# Side-chain swaps in a minibinder against a plant D-aminoacyl-tRNA deacylase

## The starting design

The starting design was a 70-residue minibinder that lay against D-aminoacyl-tRNA deacylase from green plants, mainly through two helices. All structures and effects on binding described here came from a predictive model, not from laboratory measurement.

Target sequence: MRAVVQRVLSASVEVEGRVVSAIGPGLLVLVGVHEADTDADADYICRKVLNMRLFPNEKTEKAWDQSVLQRKFEVLLVSQFTLYGILKGNKPDFHVAMPPAKAKPFYASLVEKFQKSYSADAVKDGIFGAMMKVSLVNDGPVTMQVDSSSLQNPAQSSNGDVGSVGDNEAQVPKETS

Starting binder sequence: EEFYLSKFVEYFMSLVEENPEKAEKELKEFFESEGFPIDKKELKEILKLAKEGKLVKLIVRKGKLKIYYQ

Folding the sequences together gives this model.
Amino acid sequence: MRAVVQRVLSASVEVEGRVVSAIGPGLLVLVGVHEADTDADADYICRKVLNMRLFPNEKTEKAWDQSVLQRKFEVLLVSQFTLYGILKGNKPDFHVAMPPAKAKPFYASLVEKFQKSYSADAVKDGIFGAMMKVSLVNDGPVTMQVDSSSLQNPAQSSNGDVGSVGDNEAQVPKETS
Amino acid sequence: EEFYLSKFVEYFMSLVEENPEKAEKELKEFFESEGFPIDKKELKEILKLAKEGKLVKLIVRKGKLKIYYQ
């Protein structure tokens, strides 16, 4: 599972000329679901997005000090399967993205997980499968990428292309869900 | 009775080139999961438009499938 997290002054989703959701200060979160994703991937993304320290301290103004939870700001979730786009020459291919029939209920459960972990009122989403006009005022800008694939290989420090061959580890991997 | 598949048009257009049998299966599974009984003629029409790169939007409203193409 991949997330692109953007710190915003405001964001909104428009479908067919109507605003279907909007937030003030907070995070716009674009989420791509992989065909192999499980609830453990959803737990990881939810925890990381809600707890990453992208905001200055409310009182001291110390940079990078508080999470969206601590600032009591809003979260706008948007399903974005194109985060798993692979370029074949100049053409994108999406074969590793979770198929739409499975992805719809999976993404709905992810939205519910965010709402239960934080707030039903502070966590909003778009319309799954719709073409969405996403408007935002980026605050900074600040953009972060999160990938739950780190759960597969925590010992490898994911900074390089290691070819993702799990058999190169002689020790027992530490698995956490 | 309303759902959108328009965002996934590009997904199916890409998939139908590489694996037309998988594209047909996944498209049928999506309509079935939404409770829409798509027939073989409708399914073949969508896949033909996708293969030709002409498919633009797919929307179901009030139990009626709307196919937009160029």
């Amino acid at each position: 599972m991949r997330a692109v997290v953007q710190r915003v002054l405001s964001a909104s989703v428009e479908v067919e000329g109507r605003v279907v959701s909007a937030i003030g200060p907070g995070l716009l979160v674009l989420v791509g679901v992989h065909e192999a994703d499980t609830d453990a991937d959803a737990d990881y993304i939810c925890r990381k997005v809600l707890n990453m320290r992208l905001f200055p301290n409310e009182k001291t103004e110390k940079a990078w000090d508080q999470s969206v939870l601590q600032r009591k700001f809003e979260v706008l979730l948007v399903s974005q399967f194109t985060l798993y786009g692979i370029l074949k020459g100049n053409k994108p291919d999406f074969h590793v993205a979770m198929p739409p029939a499975k992805a719809k209920p999976f993404y709905a459960s992810l939205v519910e997980k965010f709402q239960k972990s934080y707030s039903a009122d502070a966590v909003k989403d778009g319309i799954f499968g719709a073409m969405m006009k996403v408007s935002l005022v980026n605050d900074g800008p600040v953009t972060m990428q999160v990938d739950s694939s780190s759960l597969q290989n925590p010992a490898q420090s994911s900074n390089g292309d290691v070819g993702s061959v799990g058999d190169n580890e002689a020790q027992v991997p530490k698995e956490t869900s | 009775e309303e759902f959108y598949l328009s965002k996934f048009v590009e997904y199916f257009m890409s998939l139908v080139e590489e694996n037309p049998e998988k594209a047909e299966k996944e498209l049928k599974e999506f309509f079935e999961s939404e409770g829409f009984p798509i027939d073989k003629k409708e399914l073949k029409e969508i896949l033909k438009l996708a293969k030709e790169g002409k498919l633009v939007k797919l929307i179901v409203r009030k139990g009626k499938l709307k196919i937009y193409y160029q």

In the binder's first helix, Ser6 and Lys7 formed backbone hydrogen bonds with target Gly129, while Phe8, Tyr11 and Phe12 gathered around target Pro100, the first two also reaching Phe81. The second helix covered target Pro99, Pro100, Ala101 and Lys104. From the binder's strands, Tyr4 and Arg61 made polar contacts with target Glu16.

Each mutant carried one or two swaps in the binder and was compared with the template, the best design up to that point.

## Valine in place of Phe12

Phe12, in the first helix, rested against target Pro100. With valine there, the modelled interaction got weaker, and the template was kept. The mutant had no reliable predicted position on the target. Aromatic rings stack well on proline, and valine was probably too short to substitute.

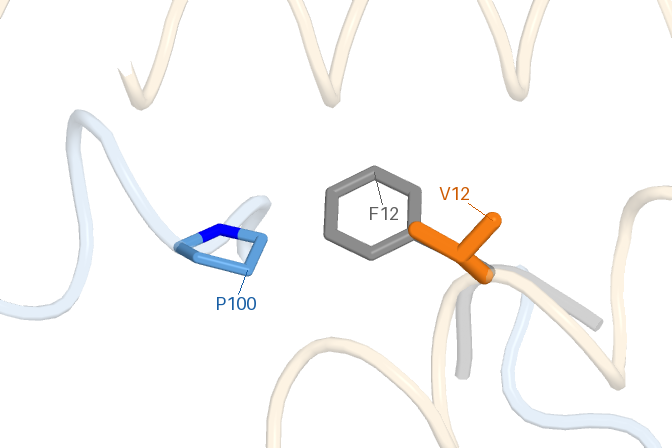
Valine in place of Phe12 near target Pro100, with the old side chain gray, the new one orange and target residues blue. Throughout, dashed lines are the polar contacts of just the one model drawn; the text goes by what most predictions agree on, which may be fewer bonds.

## Glutamine in place of Ser14

Ser14, farther along that helix, hydrogen-bonded to target Asp93. The swap was predicted to be beneficial and was carried forward. Glutamine bonded instead to the backbone of target Pro92, while binder Tyr4 lost its hydrogen bond to target Glu16. The longer side chain may have reached a better-placed partner.

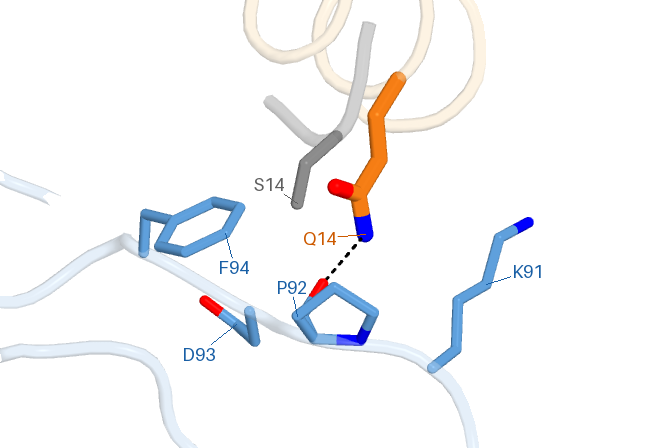
Glutamine in place of Ser14, beside target Lys91, Pro92, Asp93 and Phe94.

## Tyrosine in place of Phe8

Phe8 sat among target Phe81, Pro100, Phe128 and Gly129. The tyrosine mutant ranked better and became the template. Its ring kept all these contacts except Gly129. Binder Leu5 now touched target Pro100, and binder Phe30 lost contact with target Lys104. The added hydroxyl showed no hydrogen bond to the target, so a subtle change in packing may have been responsible.

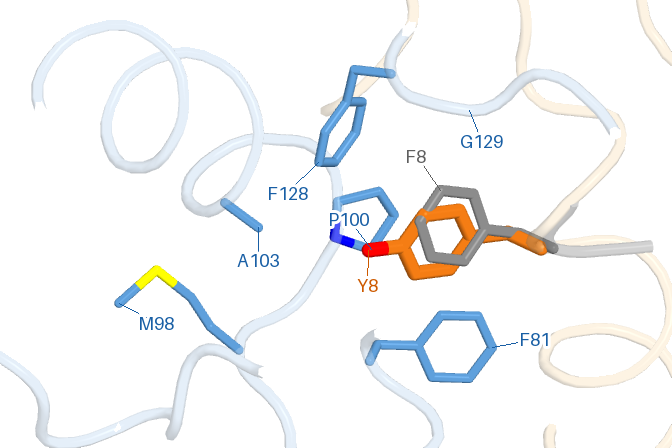
Tyrosine in place of Phe8, among target Phe81, Pro100, Phe128 and Gly129.

## Asparagine in place of Leu5, leucine in place of Lys57

Leu5, in a loop, touched target Pro100, and Lys57, in the second strand, formed a salt bridge with target Glu16. The calculation strongly disfavored the pair, which was dropped. No dependable binding arrangement emerged. Losing either the nonpolar leucine or the charged lysine could have mattered, and their effects could not be separated.

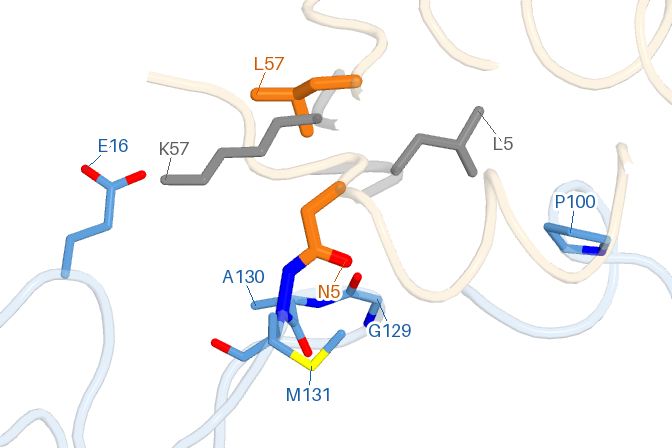
Asparagine in place of Leu5 and leucine in place of Lys57, with target Glu16, Pro100 and Gly129.

## Methionine in place of Phe3, lysine in place of Glu29

Phe3, in the first strand, only grazed target Lys104, as Glu29 in the second helix did target Ala101. The modelled interface deteriorated sharply, and neither swap was kept. Methionine made no consistent target contact, and lysine still just brushed Ala101. These marginal contacts did not explain so large a loss.

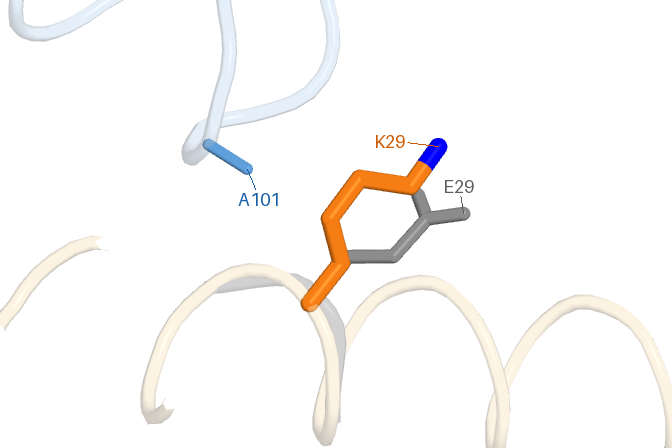
Lysine in place of Glu29, near target Ala101.

## Tyrosine in place of Phe30, leucine in place of Ser33

In the second helix, Phe30 lay on target Pro100 and Ala101, while Ser33 scarcely reached Ala101. The modelled interaction got stronger, and both swaps entered the template. Tyrosine added a contact with target Lys104, and leucine covered both Ala101 and Lys104. Binder Gln14 also gained a hydrogen bond to the backbone of target Phe94. The pair probably buried more of the target's alanine and the hydrocarbon stem of its lysine.

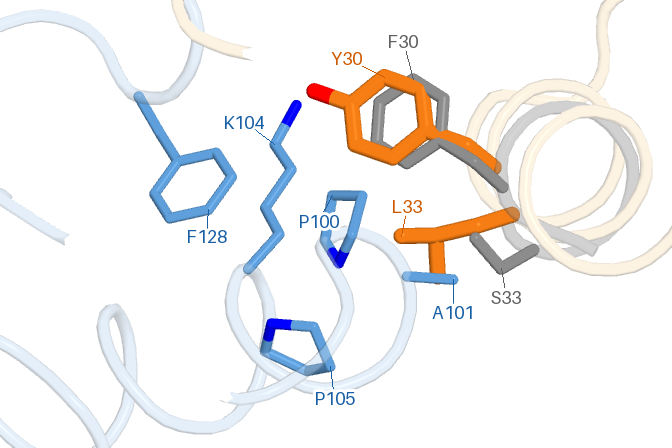
Tyrosine in place of Phe30 and leucine in place of Ser33, against target Pro100, Ala101 and Lys104.

## Glycine in place of Lys7, lysine in place of Glu18

Lys7 hydrogen-bonded to target Gln80 and lay along Phe81, Gly129 and Met131. Glu18, in the same helix, sat near the like-charged target Asp93. Together the swaps were predicted to be neutral and were not adopted. Glycine kept only the backbone bond to Gly129. Lys18 formed a salt bridge with Asp93 but approached the positive target Lys88, so gains and losses may have cancelled.

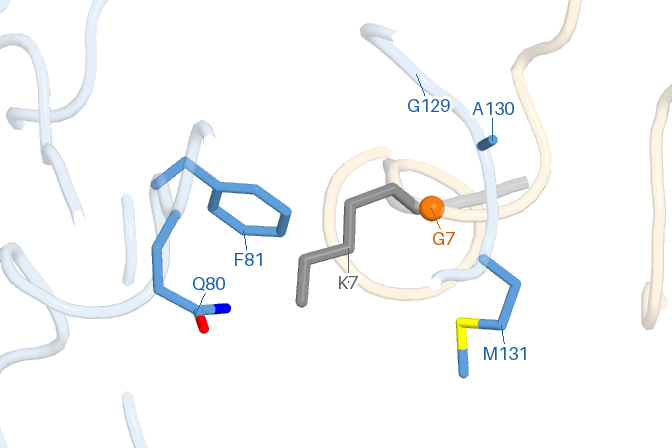
Glycine in place of Lys7, beside target Gln80, Phe81, Gly129 and Met131.

## Leucine in place of Pro20, phenylalanine in place of Tyr30

Pro20, in the second helix, had no lasting target contact, whereas Tyr30 touched target Pro100, Ala101 and Lys104. The mutant ranked about level with the template, which stayed. Leu20 made no regular contact either, and phenylalanine preserved all three of tyrosine's. The hydroxyl therefore seemed dispensable, hinting that Leu33 had supplied much of the earlier gain.

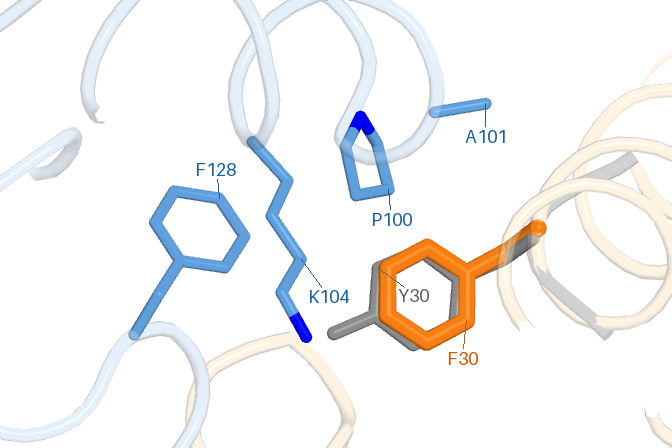
Phenylalanine in place of Tyr30, with target Pro100, Ala101, Lys104 and Phe128.

## Aspartate in place of Ser6, glycine in place of Lys7

Both original residues bonded through their backbones to target Gly129, and Lys7 also reached Gln80, Phe81 and Met131. This combination was predicted to be deleterious and was set aside. Both backbone bonds survived, and aspartate added contacts with target Ala130 and Met131, including a hydrogen bond to the latter's backbone. However, it brought negative charge close to target Glu16. Since glycine had appeared in a neutral mutant, aspartate was the likelier cause.

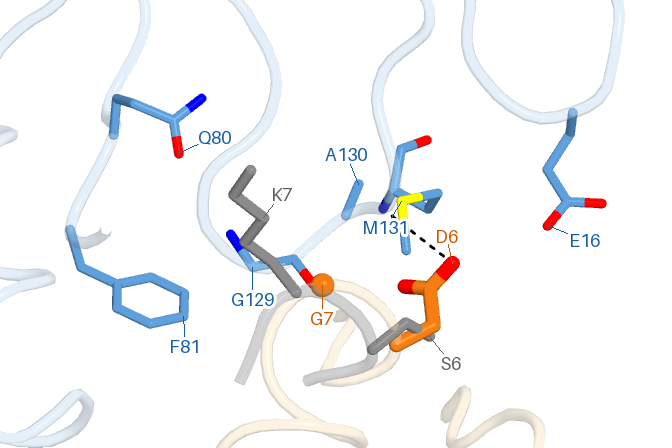
Aspartate in place of Ser6 and glycine in place of Lys7, near target Glu16, Gly129 and Met131.

## Proline in place of Glu10, lysine in place of Glu18

Glu10, in the first helix, made no persistent target contact, and Glu18 still lay near target Asp93. The modelled interface improved, making this mutant the template. Proline lightly touched target Phe94, while lysine sat near target Lys88, this time without a salt bridge. The contacts offered little explanation. Removing two negative charges or stiffening the backbone may have helped, but neither swap was tested alone.

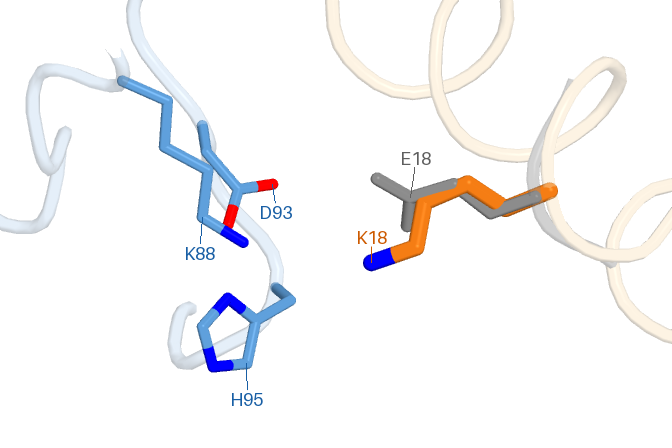
Lysine in place of Glu18, near target Lys88, Asp93 and His95.

## Glycine in place of Lys7

Lys7, still touching target Gln80, Phe81, Gly129 and Met131, was now replaced on its own. The predicted interaction was essentially unchanged, and lysine was retained. Glycine preserved the backbone bond to Gly129, with some reshuffling of contacts nearby. The lysine side chain apparently contributed little overall, despite its many contacts.

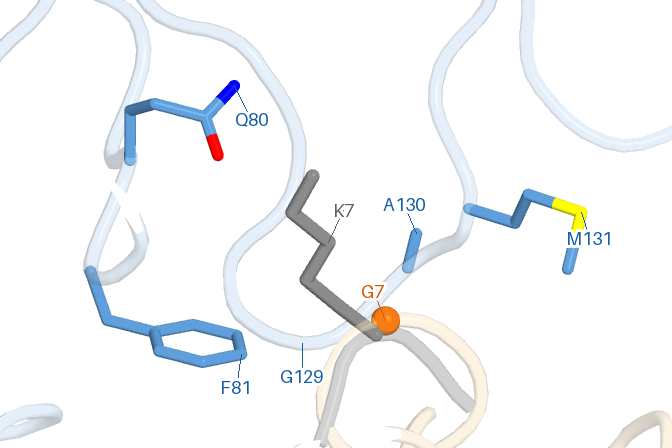
Glycine in place of Lys7, with target Gln80, Phe81 and Gly129 to Met131.

## Isoleucine in place of Leu33

Leu33 covered target Ala101 and Lys104. The calculation showed no clear preference between the isomers, so leucine remained. Isoleucine touched the same two residues, suggesting that this patch accepted nonpolar bulk in either shape.

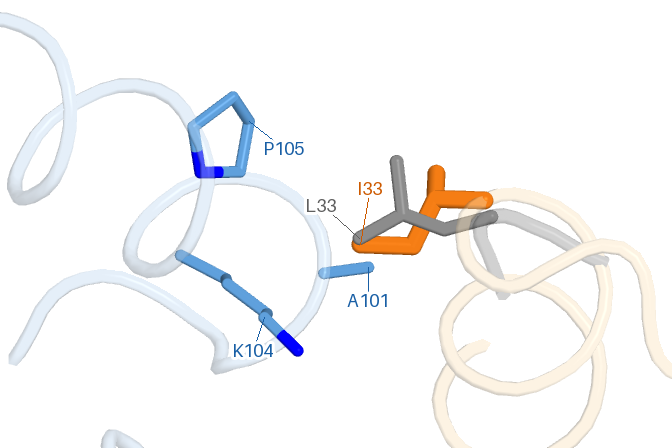
Isoleucine in place of Leu33, beside target Ala101, Lys104 and Pro105.

## Tryptophan in place of Ile59

Ile59, in the second strand, made only glancing contact with target Glu16. Tryptophan was predicted to be neutral and was not taken up. The large ring came into no fuller contact, and binder Lys57 lost its salt bridge to Glu16. That bridge was thus probably not essential.

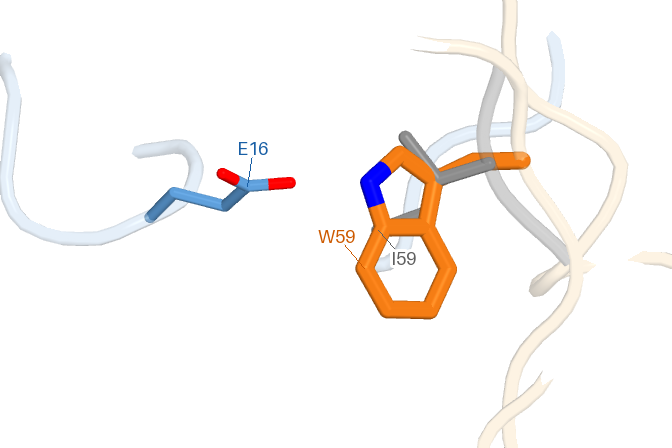
Tryptophan in place of Ile59, near target Glu16.

## Isoleucine in place of Lys7, leucine in place of Glu34

Lys7 lay between target Gln80, Phe81 and Met131, while Glu34, in the second helix, formed a salt bridge with target Lys104. The mutant ranked far worse and was discarded. Isoleucine kept Gly129 and Met131 as partners but lost Gln80 and Phe81. Leucine touched Lys104 without pairing with its charge. Because glycine had been tolerated at position 7, the missing salt bridge or a poor fit of the branched isoleucine seemed more plausible causes than the loss of lysine.

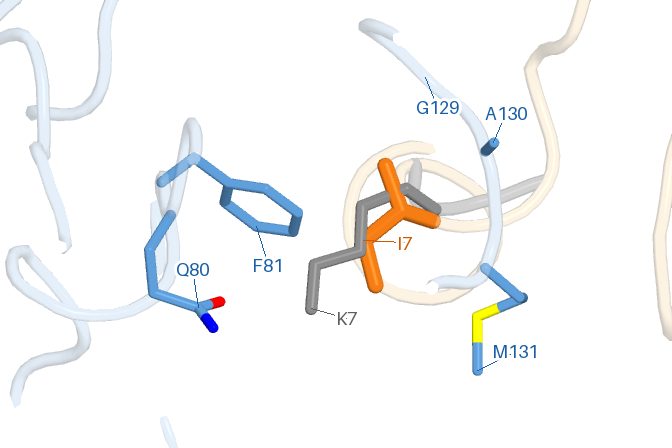
Isoleucine in place of Lys7, among target Gln80, Phe81, Gly129 and Met131.

## Isoleucine in place of Lys7, valine in place of Tyr8

These neighbors both touched target Phe81, with Lys7 also bonding to Gln80 and Tyr8 extending to Pro100 and Phe128. The modelled interaction got much weaker, and the template stood. Isoleucine lay along target Gly129 to Met131, while valine kept Phe81 and Pro100 but fell short of Phe128. Losing the ring probably loosened the packing, although isoleucine, now present in two strongly disfavored mutants, may have contributed.

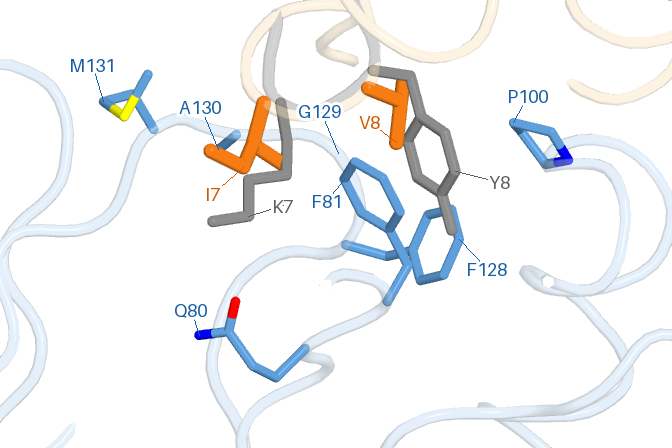
Isoleucine in place of Lys7 and valine in place of Tyr8, with target Phe81, Pro100, Phe128 and Met131.

## Glutamate in place of Ser6

Ser6 engaged target Gly129 through its backbone. Glutamate was strongly disfavored by the calculation, so serine stayed. The backbone bond persisted and the new side chain touched target Met131, while binder Leu5 and Lys57 lost their target contacts. Those losses had also occurred in neutral mutants. Taken with the aspartate result, this suggested that a larger, acidic side chain suited the site poorly.

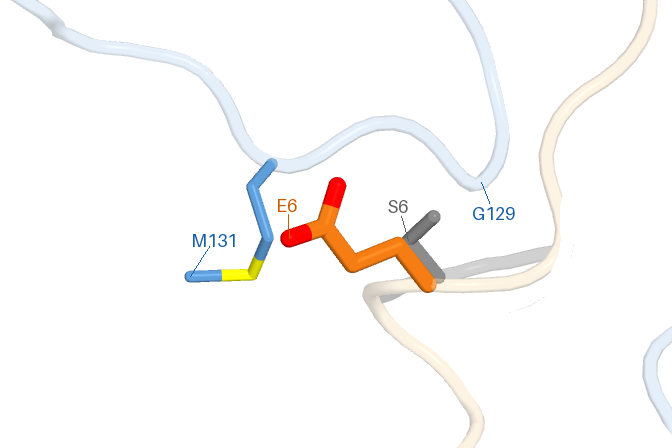
Glutamate in place of Ser6, beside target Gly129 and Met131.

## Glutamate in place of Lys18, aspartate in place of Glu26

Lys18 sat near target Lys88, and Glu26, in the second helix, rested on target Pro99. The ranking hardly moved, and neither swap was adopted. Glu18 had no stable target contact, aspartate still reached Pro99, and binder Gln14 lost both its bonds to the target backbone. The tolerated reversal at position 18 pointed tentatively to Pro10 as the source of the earlier improvement.

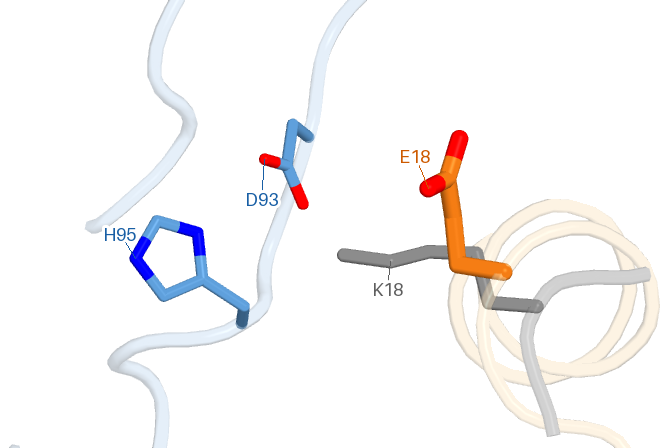
Glutamate in place of Lys18, near target Asp93 and His95.

## Serine in place of Lys7

Lys7 again began in contact with target Gln80, Phe81, Gly129 and Met131. Serine was predicted to make no appreciable difference, leaving the template intact. It touched only Gly129, keeping the backbone bond and adding another hydrogen bond to that residue. As with glycine, a small residue seemed sufficient.

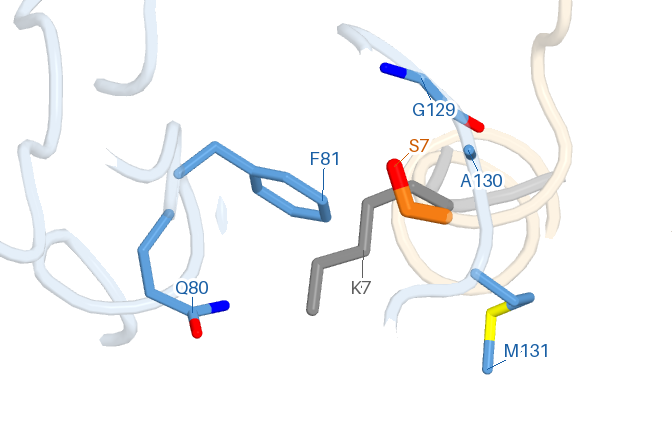
Serine in place of Lys7, with target Gln80, Phe81, Gly129 and Met131.

## What the target wants from a binder

The best design carried Tyr8, Pro10, Gln14, Lys18, Tyr30 and Leu33. It ranked far better than the start, with a confidently predicted interface.

Final binder sequence: EEFYLSKYVPYFMQLVEKNPEKAEKELKEYFELEGFPIDKKELKEILKLAKEGKLVKLIVRKGKLKIYYQ

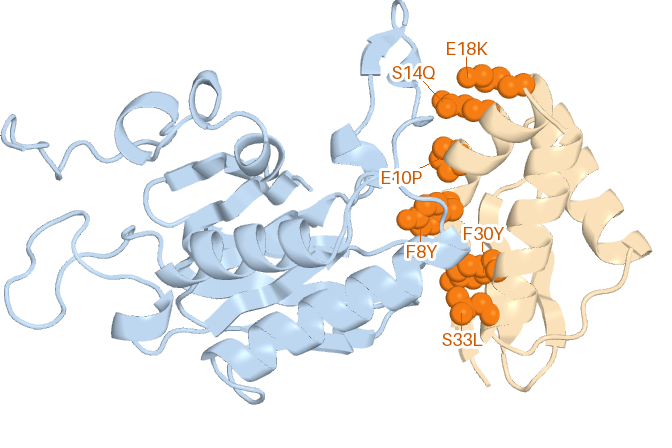
The final complex, with the target pale blue, the binder pale orange and side chains that differ from the start as orange spheres.

The predictions favored aromatic rings around target Pro100 and Phe81: tyrosine at binder position 8, phenylalanine at 12 and either at 30, accompanied by the unvaried Tyr11. They also favored leucine or isoleucine at 33, over target Ala101 and Lys104, and glutamine at 14, within reach of the target backbone at Pro92 and Phe94. Proline at 10 with lysine at 18 was favored as a pair.

Binder positions 6 and 7 anchored the first helix to target Gly129 through their backbones, and the calculations preferred serine at 6 while accepting lysine, glycine or serine at 7. They argued against acidic residues at 6 and valine at 12. On the less certain evidence of paired swaps, they also discouraged isoleucine at 7, valine at 8 and replacing Phe3, Leu5, Glu29, Glu34 or Lys57.